# Design review: a nanobody against a bacterial YCII-related domain-containing protein

The target was a bacterial YCII-related domain-containing protein.

Target sequence: MPTYFAVRRVRGPAWIATAPMRDQALWAEHAAFMNTLAAEGFVLLGGPLGTGEEVLLVIDAASEDIIRARLAADPWTDTRLLVIKSVQPWTVLLEGRAGPQDPHK

Starting nanobody, numbered sequentially along the chain: EVQLVESGGGLVKPGGSLRLSCAASGFTVGNSVGFWFRQAPGKEREFVSAILRNGRIFYADSVKGRFTISRDNAKNSLYLQMNSLRAEDTAVYYCVTVLYDDDKDYAYWGQGTLVTVSS

Predicted structure:
Amino acid sequence: MPTYFAVRRVRGPAWIATAPMRDQALWAEHAAFMNTLAAEGFVLLGGPLGTGEEVLLVIDAASEDIIRARLAADPWTDTRLLVIKSVQPWTVLLEGRAGPQDPHK
Amino acid sequence: EVQLVESGGGLVKPGGSLRLSCAASGFTVGNSVGFWFRQAPGKEREFVSAILRNGRIFYADSVKGRFTISRDNAKNSLYLQMNSLRAEDTAVYYCVTVLYDDDKDYAYWGQGTLVTVSS
Repeated sequence: MPTYFAVRRVRGPAWIATAPMRDQALWAEHAAFMNTLAAEGFVLLGGPLGTGEEVLLVIDAASEDIIRARLAADPWTDTRLLVIKSVQPWTVLLEGRAGPQDPHK
Repeated sequence: EVQLVESGGGLVKPGGSLRLSCAASGFTVGNSVGFWFRQAPGKEREFVSAILRNGRIFYADSVKGRFTISRDNAKNSLYLQMNSLRAEDTAVYYCVTVLYDDDKDYAYWGQGTLVTVSS
């Protein structure tokens, strides 16, 4: 039974509200860091929710402590450009994209 | 009371140099992130440089190799050495920090210092 983590991050006070994400402080360093986590399979999916004030990460890790330790190396964590709102285990019961059942019948 | 006061701005010719200073009070500069941001007329504020609590330093691509951020804990101050200045560096420069207090993060901005790069 696969268990992932749903990690939500919100904008911190140094975020420039009228500028897009790629114009925020340290964007290039943040993007490079996140791309590394995605390439390692640590972050499976990531992106903004709704109006973009909140981002969701789907993370494959053994514990919340490991997740917080890994994300601490993100330049946007130390600068408080993004602040972790929650880290919740998420048990996947349904995967429509990853495993269509072909009953050939 | 937390305050950040920038100084050192002025008029300079292209290719010239300026050193901006940011005097901090109400907190210890070495215990928080230090930012420099700038805002050109009619444009959004943009990131220039950061120095993190652990000493890691970052620059916007447009200023790498020309600008140097530093801090002096004894003087409780943040600095931006600007060399090889260009017309596009014309802006108001802001010193910024983020402090955690009462379960919230707060950004503090200085008043800004104007840098004009012009013939």

All structures and effects on binding described here were computed rather than measured, and reflect how favorable each predicted interface appeared.

## Step 1: N54D

As a variant of the starting design, N54D was predicted to be a stronger binder of the target. Position 54 lies in the binder's CDR2, and neither asparagine nor aspartate made a consistent target contact there. The edit added a negative charge with almost no change in size, but the contacts did not explain the gain. N54D was carried forward.

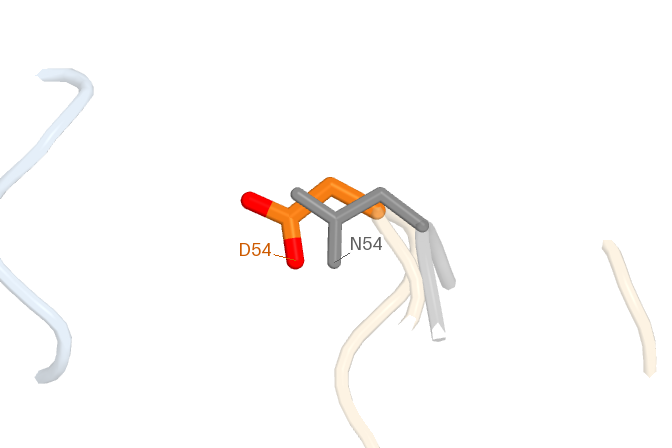
N54D, with the old side chain in gray and the new one in orange; target residues, blue in other close-ups, were too distant to be drawn. Only one of the repeated predictions is pictured each time, with dashes for its possible hydrogen bonds; the text goes by what most predictions agree on, which may be fewer bonds.

## Step 2: L52Y

L52Y, compared with the best design so far, was predicted to reduce affinity sharply. In CDR2, L52 had rested against target D78 and T79, whereas the tyrosine variant could not be placed reliably on the target. A longer, rigid aromatic side chain may not have fitted where leucine met this helical stretch. Leucine stayed.

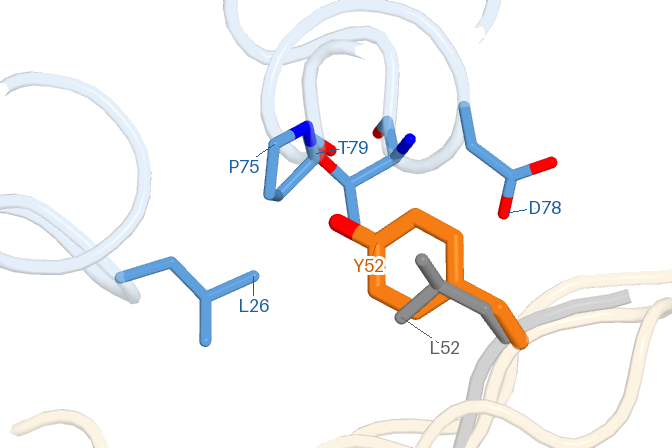
L52Y laid onto the earlier design's pose, with target L26, P75, D78 and T79.

## Step 3: F58L

F58L in the binder was expected to lower affinity greatly. The CDR2 phenylalanine had lain against target L26, E29 and P75, bridging parts of the target that are far apart in sequence. With leucine, no dependable binding arrangement emerged. Since leucine is also hydrophobic, the loss suggested that the reach and flat face of the ring mattered, and F58 was retained.

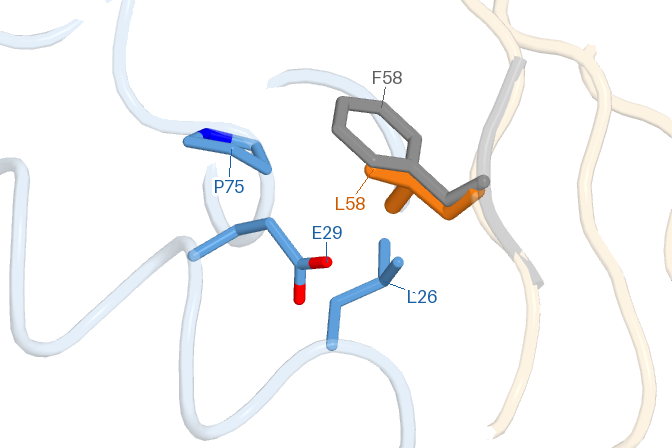
F58L superimposed on the earlier design's pose, beside target L26, E29 and P75.

## Step 4: A107G

The A107G variant was modelled as about as effective a binder as the best design so far. The methyl group of A107, in CDR3, had sat against target P13, and glycine only grazed that residue. This small contact therefore appeared to contribute little. With no clear advantage, the edit was not carried forward.

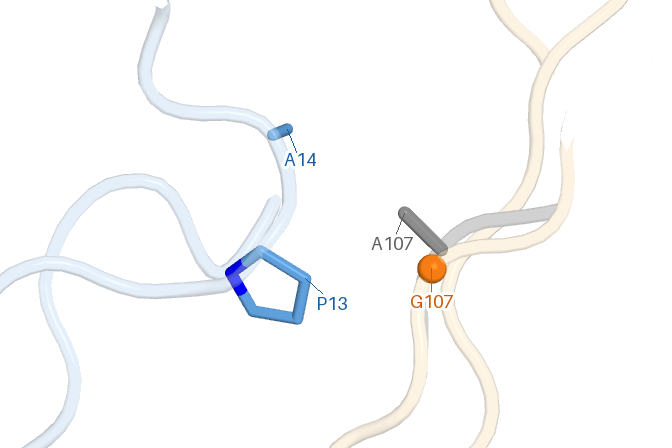
A107G, shown with target P13 and A14.

## Step 5: D105E

Relative to the best design so far, D105E was predicted to cause a large drop in affinity. D105 in CDR3 had formed a salt bridge with target R80 while packing against both R80 and P13. Glutamate keeps the charge and adds just one methylene, yet the variant's position on the target became uncertain. Negative charge alone was apparently insufficient, perhaps because the longer side chain put its carboxylate in an unsuitable place. Aspartate was kept.

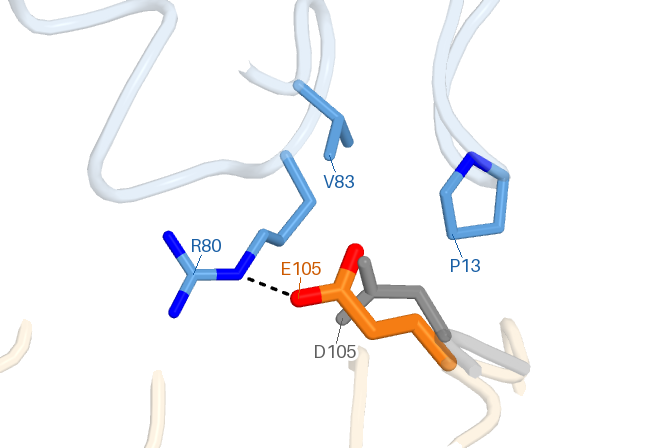
D105E alongside target P13, R80 and V83.

## Step 6: A107W

Introducing A107W was expected to lower affinity severely. Where alanine had made a modest contact with target P13, tryptophan left the complex without a convincing arrangement. Taken with the tolerance of glycine, this suggested a tight space in which a side chain could be removed far more easily than enlarged. The edit was dropped.

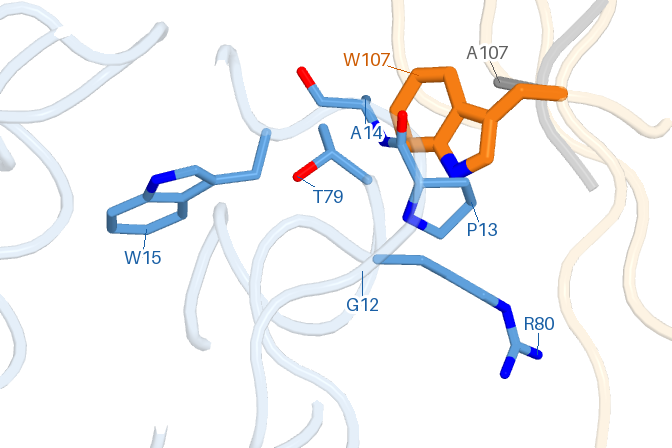
A107W laid onto the earlier design's pose, among target G12, P13, A14, W15, T79 and R80.

## Step 7: R53H

As a variant of the best design so far, R53H was a stronger binder in the prediction. R53 in CDR2 had engaged target D78 through a salt bridge and a hydrogen bond from the binder's backbone. Histidine gave up the salt bridge but kept the backbone bond, packed against D78, and hydrogen bonded to both its side chain and its backbone. Elsewhere, binder L52 gained contact with target P75, while binder F35 lost contact with target A14.

A compact ring able to donate and accept hydrogen bonds may have suited D78 better than a long, flexible cation did. R53H was carried forward with N54D.

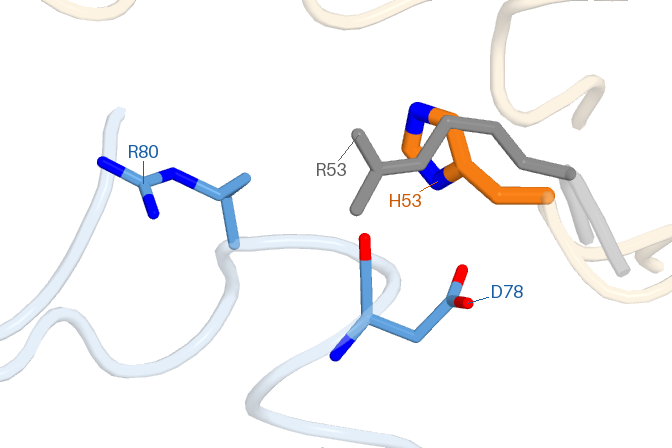
R53H, shown with target D78 and R80.

## Step 8: D54R

D54R, compared with the best design so far, was predicted to reduce affinity by a wide margin. Binder D54 now lay near the like-charged target D78, so simple electrostatics would have favored arginine. Instead, the variant had no well-defined placement on the target, a result the contacts did not explain. One possibility, consistent with aspartate also outperforming asparagine, was that a short acidic residue supported the shape of the CDR2 loop. D54 remained.

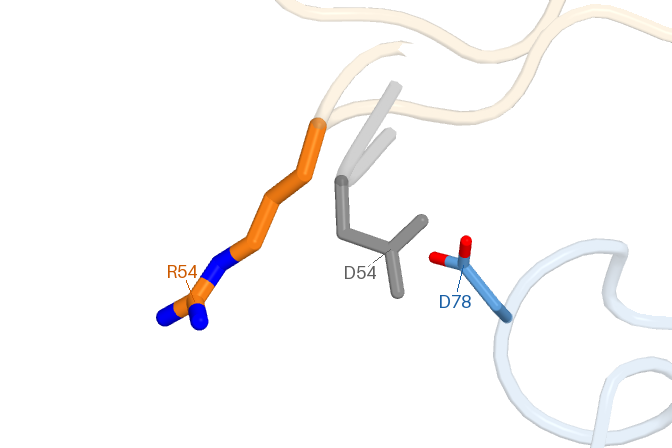
D54R next to target D78.

## Step 9: D105W

D105W in the binder was expected to lower affinity. Tryptophan still packed against target P13 and R80 and also reached V83, but the salt bridge to R80 was gone. Binder F35 regained target A14, while binder L52 lost target P75 and binder H53 lost its hydrogen bond to the target's D78 backbone. The added packing apparently did not make up for these losses, and the edit was set aside.

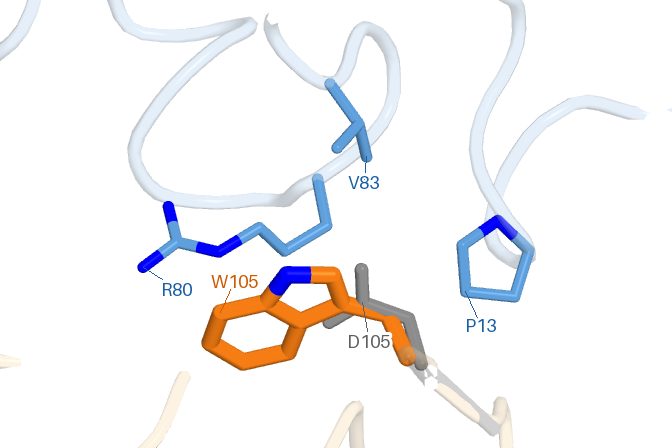
D105W with target P13, R80 and V83.

## Step 10: V98I

The V98I variant was predicted to be a much weaker binder than the best design so far. V98 in CDR3 had touched target R80, and isoleucine touched P13 and A14 as well, so lost contacts did not account for the result. The extra carbon may have crowded a closely fitted part of the interface, since touching more residues need not mean fitting them better. Valine was retained.

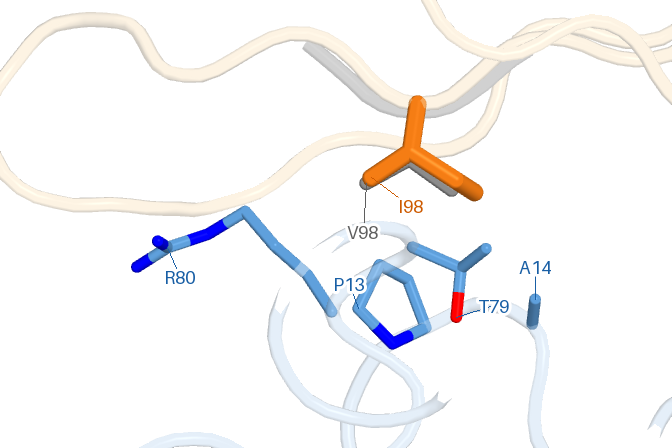
V98I among target P13, A14, T79 and R80.

## Step 11: D105Y

Against the best design so far, D105Y was predicted to reduce affinity. Tyrosine lay against target P13, R80 and V83 and replaced the salt bridge to R80 with a hydrogen bond. Binder F35 again picked up target A14. As with tryptophan, a neutral ring seemed an incomplete substitute for a well-placed charge pair. Both rings nevertheless cost less than glutamate had in an earlier background, so neither size nor charge alone accounted for the series. D105 stayed.

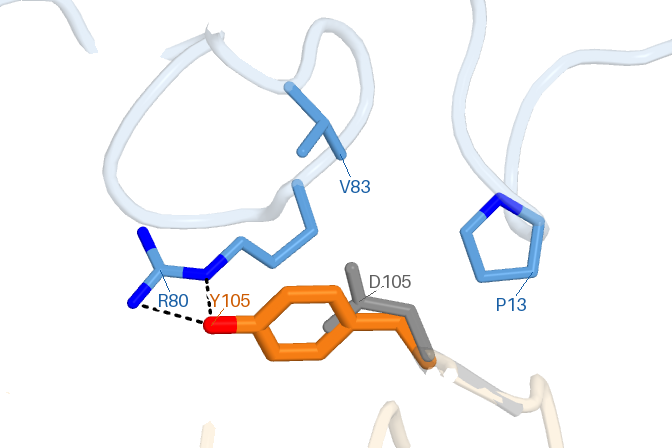
D105Y beside target P13, R80 and V83.

## Step 12: G34L

G34L in the binder was expected to raise affinity. Neither glycine nor leucine at this CDR1 position made a persistent contact with the target. The changes appeared elsewhere: the neighboring F35 packed against target A14, and the backbone of binder D54 gained a hydrogen bond to target D78.

The benefit was therefore probably indirect. Leucine restricts the backbone more than glycine and may have filled space within the nanobody, steadying the residues that faced the target. G34L was carried forward with R53H and N54D.

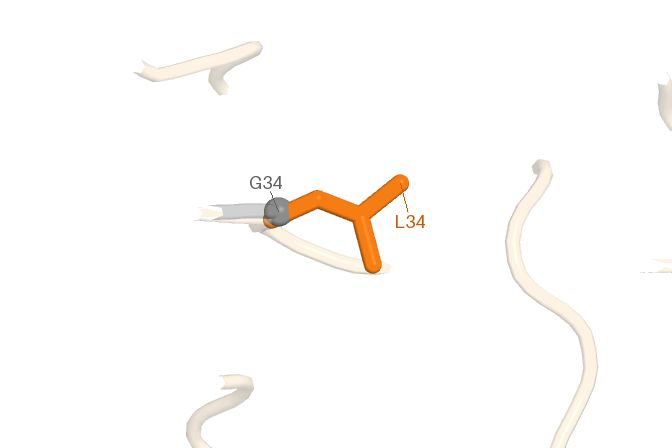
G34L, with no target residue near enough to be drawn.

## Step 13: A107M

As a variant of the best design so far, A107M was computed to be a far weaker binder. Alanine had still been resting on target P13, and with methionine no reliable bound arrangement was found. Methionine is slimmer and more flexible than tryptophan, so this result suggested that even an adaptable side chain could be too long here. The edit was not kept.

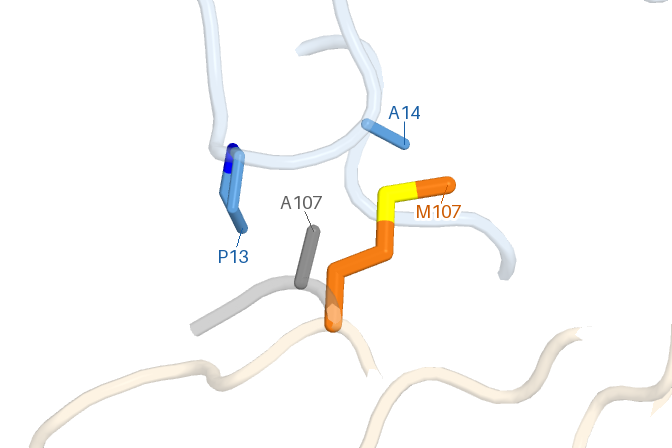
A107M next to target P13 and A14.

## Step 14: H53R

H53R, compared with the best design so far, was predicted to reduce affinity. This edit restored the starting residue, now in the presence of L34. Arginine kept the backbone-mediated hydrogen bonds with target D78 and packed against target D78 and R80. However, it lost the hydrogen bond between the side chains and did not recover its earlier salt bridge. Binder F58 also lost contact with target P75. Histidine was thus favored in both backgrounds, plausibly for its closer fit to D78, and it remained.

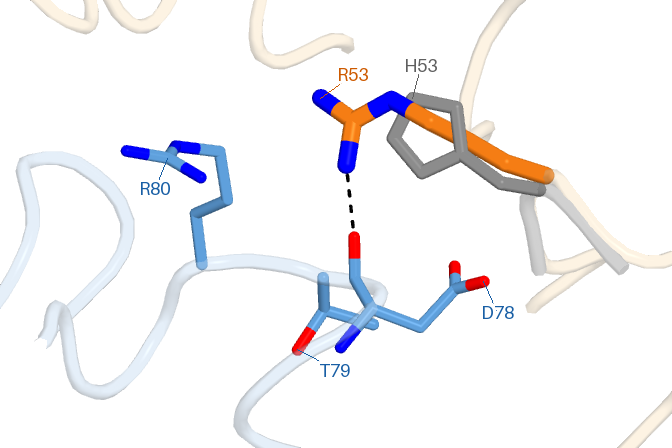
H53R with target D78, T79 and R80.

## Step 15: Y100D

Introducing Y100D was expected to lower affinity. Neither residue at this CDR3 position held a consistent target contact, and the only change elsewhere was added packing of binder E44 against target T18. The contacts did not explain the loss. Tyrosine may have supported the loop internally, or another aspartate may have been unfavorable beside the binder's own D101, D102 and D103. Y100 was kept.

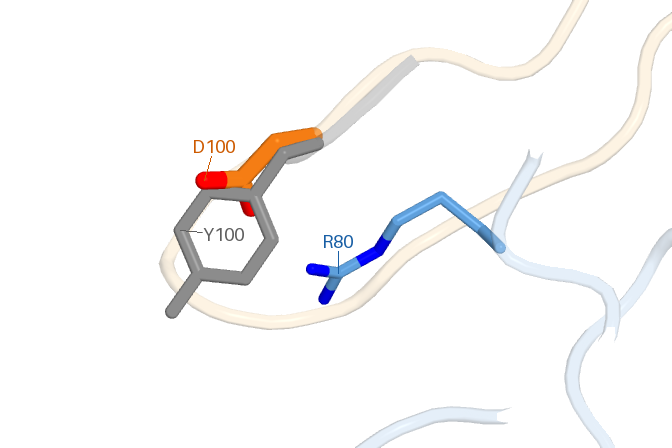
Y100D, shown with target R80.

## Step 16: A107P

The A107P variant was predicted to bind much more weakly than the best design so far. Alanine's contact with target P13 gave way to an uncertain placement of the whole binder. Proline is far smaller than tryptophan, but it constrains the backbone and removes an amide hydrogen, so it may have distorted this end of CDR3. Alanine was retained.

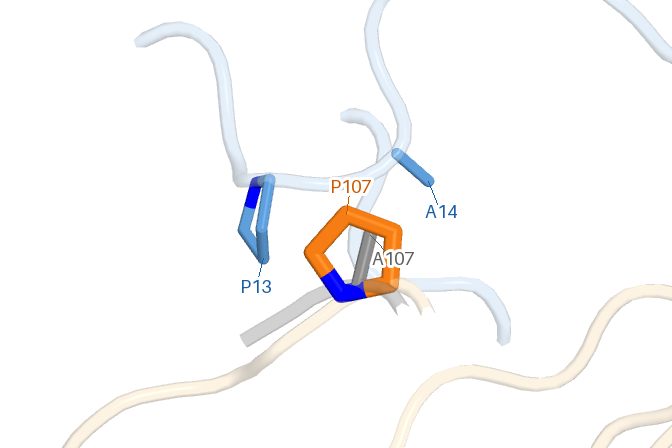
A107P alongside target P13 and A14.

## The final design: G34L+R53H+N54D

The best design overall was G34L+R53H+N54D. It was predicted to bind far better than the starting nanobody, and its interface was modelled with confidence.

Final sequence: EVQLVESGGGLVKPGGSLRLSCAASGFTVGNSVLFWFRQAPGKEREFVSAILHDGRIFYADSVKGRFTISRDNAKNSLYLQMNSLRAEDTAVYYCVTVLYDDDKDYAYWGQGTLVTVSS

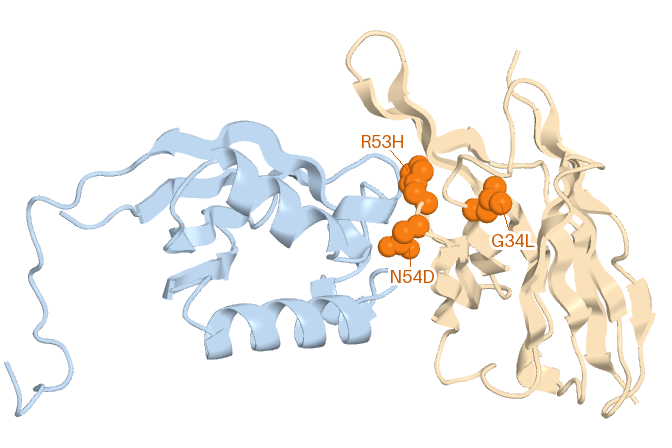
The whole final complex, with the target in pale blue, the binder in pale orange and the side chains of G34L+R53H+N54D as orange spheres.

## What the predictions favored against this target

The predictions favored a CDR2 fitted closely around target D78. Histidine at binder position 53 supplied hydrogen bonds and packing, and aspartate at 54 was preferred despite the nearby like charge. Arginine did worse at both positions, so an acidic target residue was not sufficient reason to add positive charge. Leucine at 52 covered target P75, D78 and T79, and phenylalanine at 58 spanned target L26, E29 and P75. Replacing the former with tyrosine or the latter with leucine was heavily penalized.

Around target P13 and R80, the predictions favored short CDR3 side chains: valine at 98, aspartate at 105 for the salt bridge, and alanine or glycine at 107. They argued against isoleucine at 98, against glutamate, tryptophan or tyrosine at 105, and against bulky residues or proline at 107. Leucine at 34 and tyrosine at 100 were also preferred, although neither consistently touched the target.

Binder F35 and the framework residues F37, F47 and W109 formed an aromatic surface against target A14, I16, A25, L26 and T79. Binder V33 also touched target T79, while binder E44 and R56 hydrogen bonded to target T18 and the A73 backbone, respectively. These positions were never edited, so their preferences remained untested. Among those that were, the predictions favored close fit and well-placed polar groups over added bulk or simple charge matching.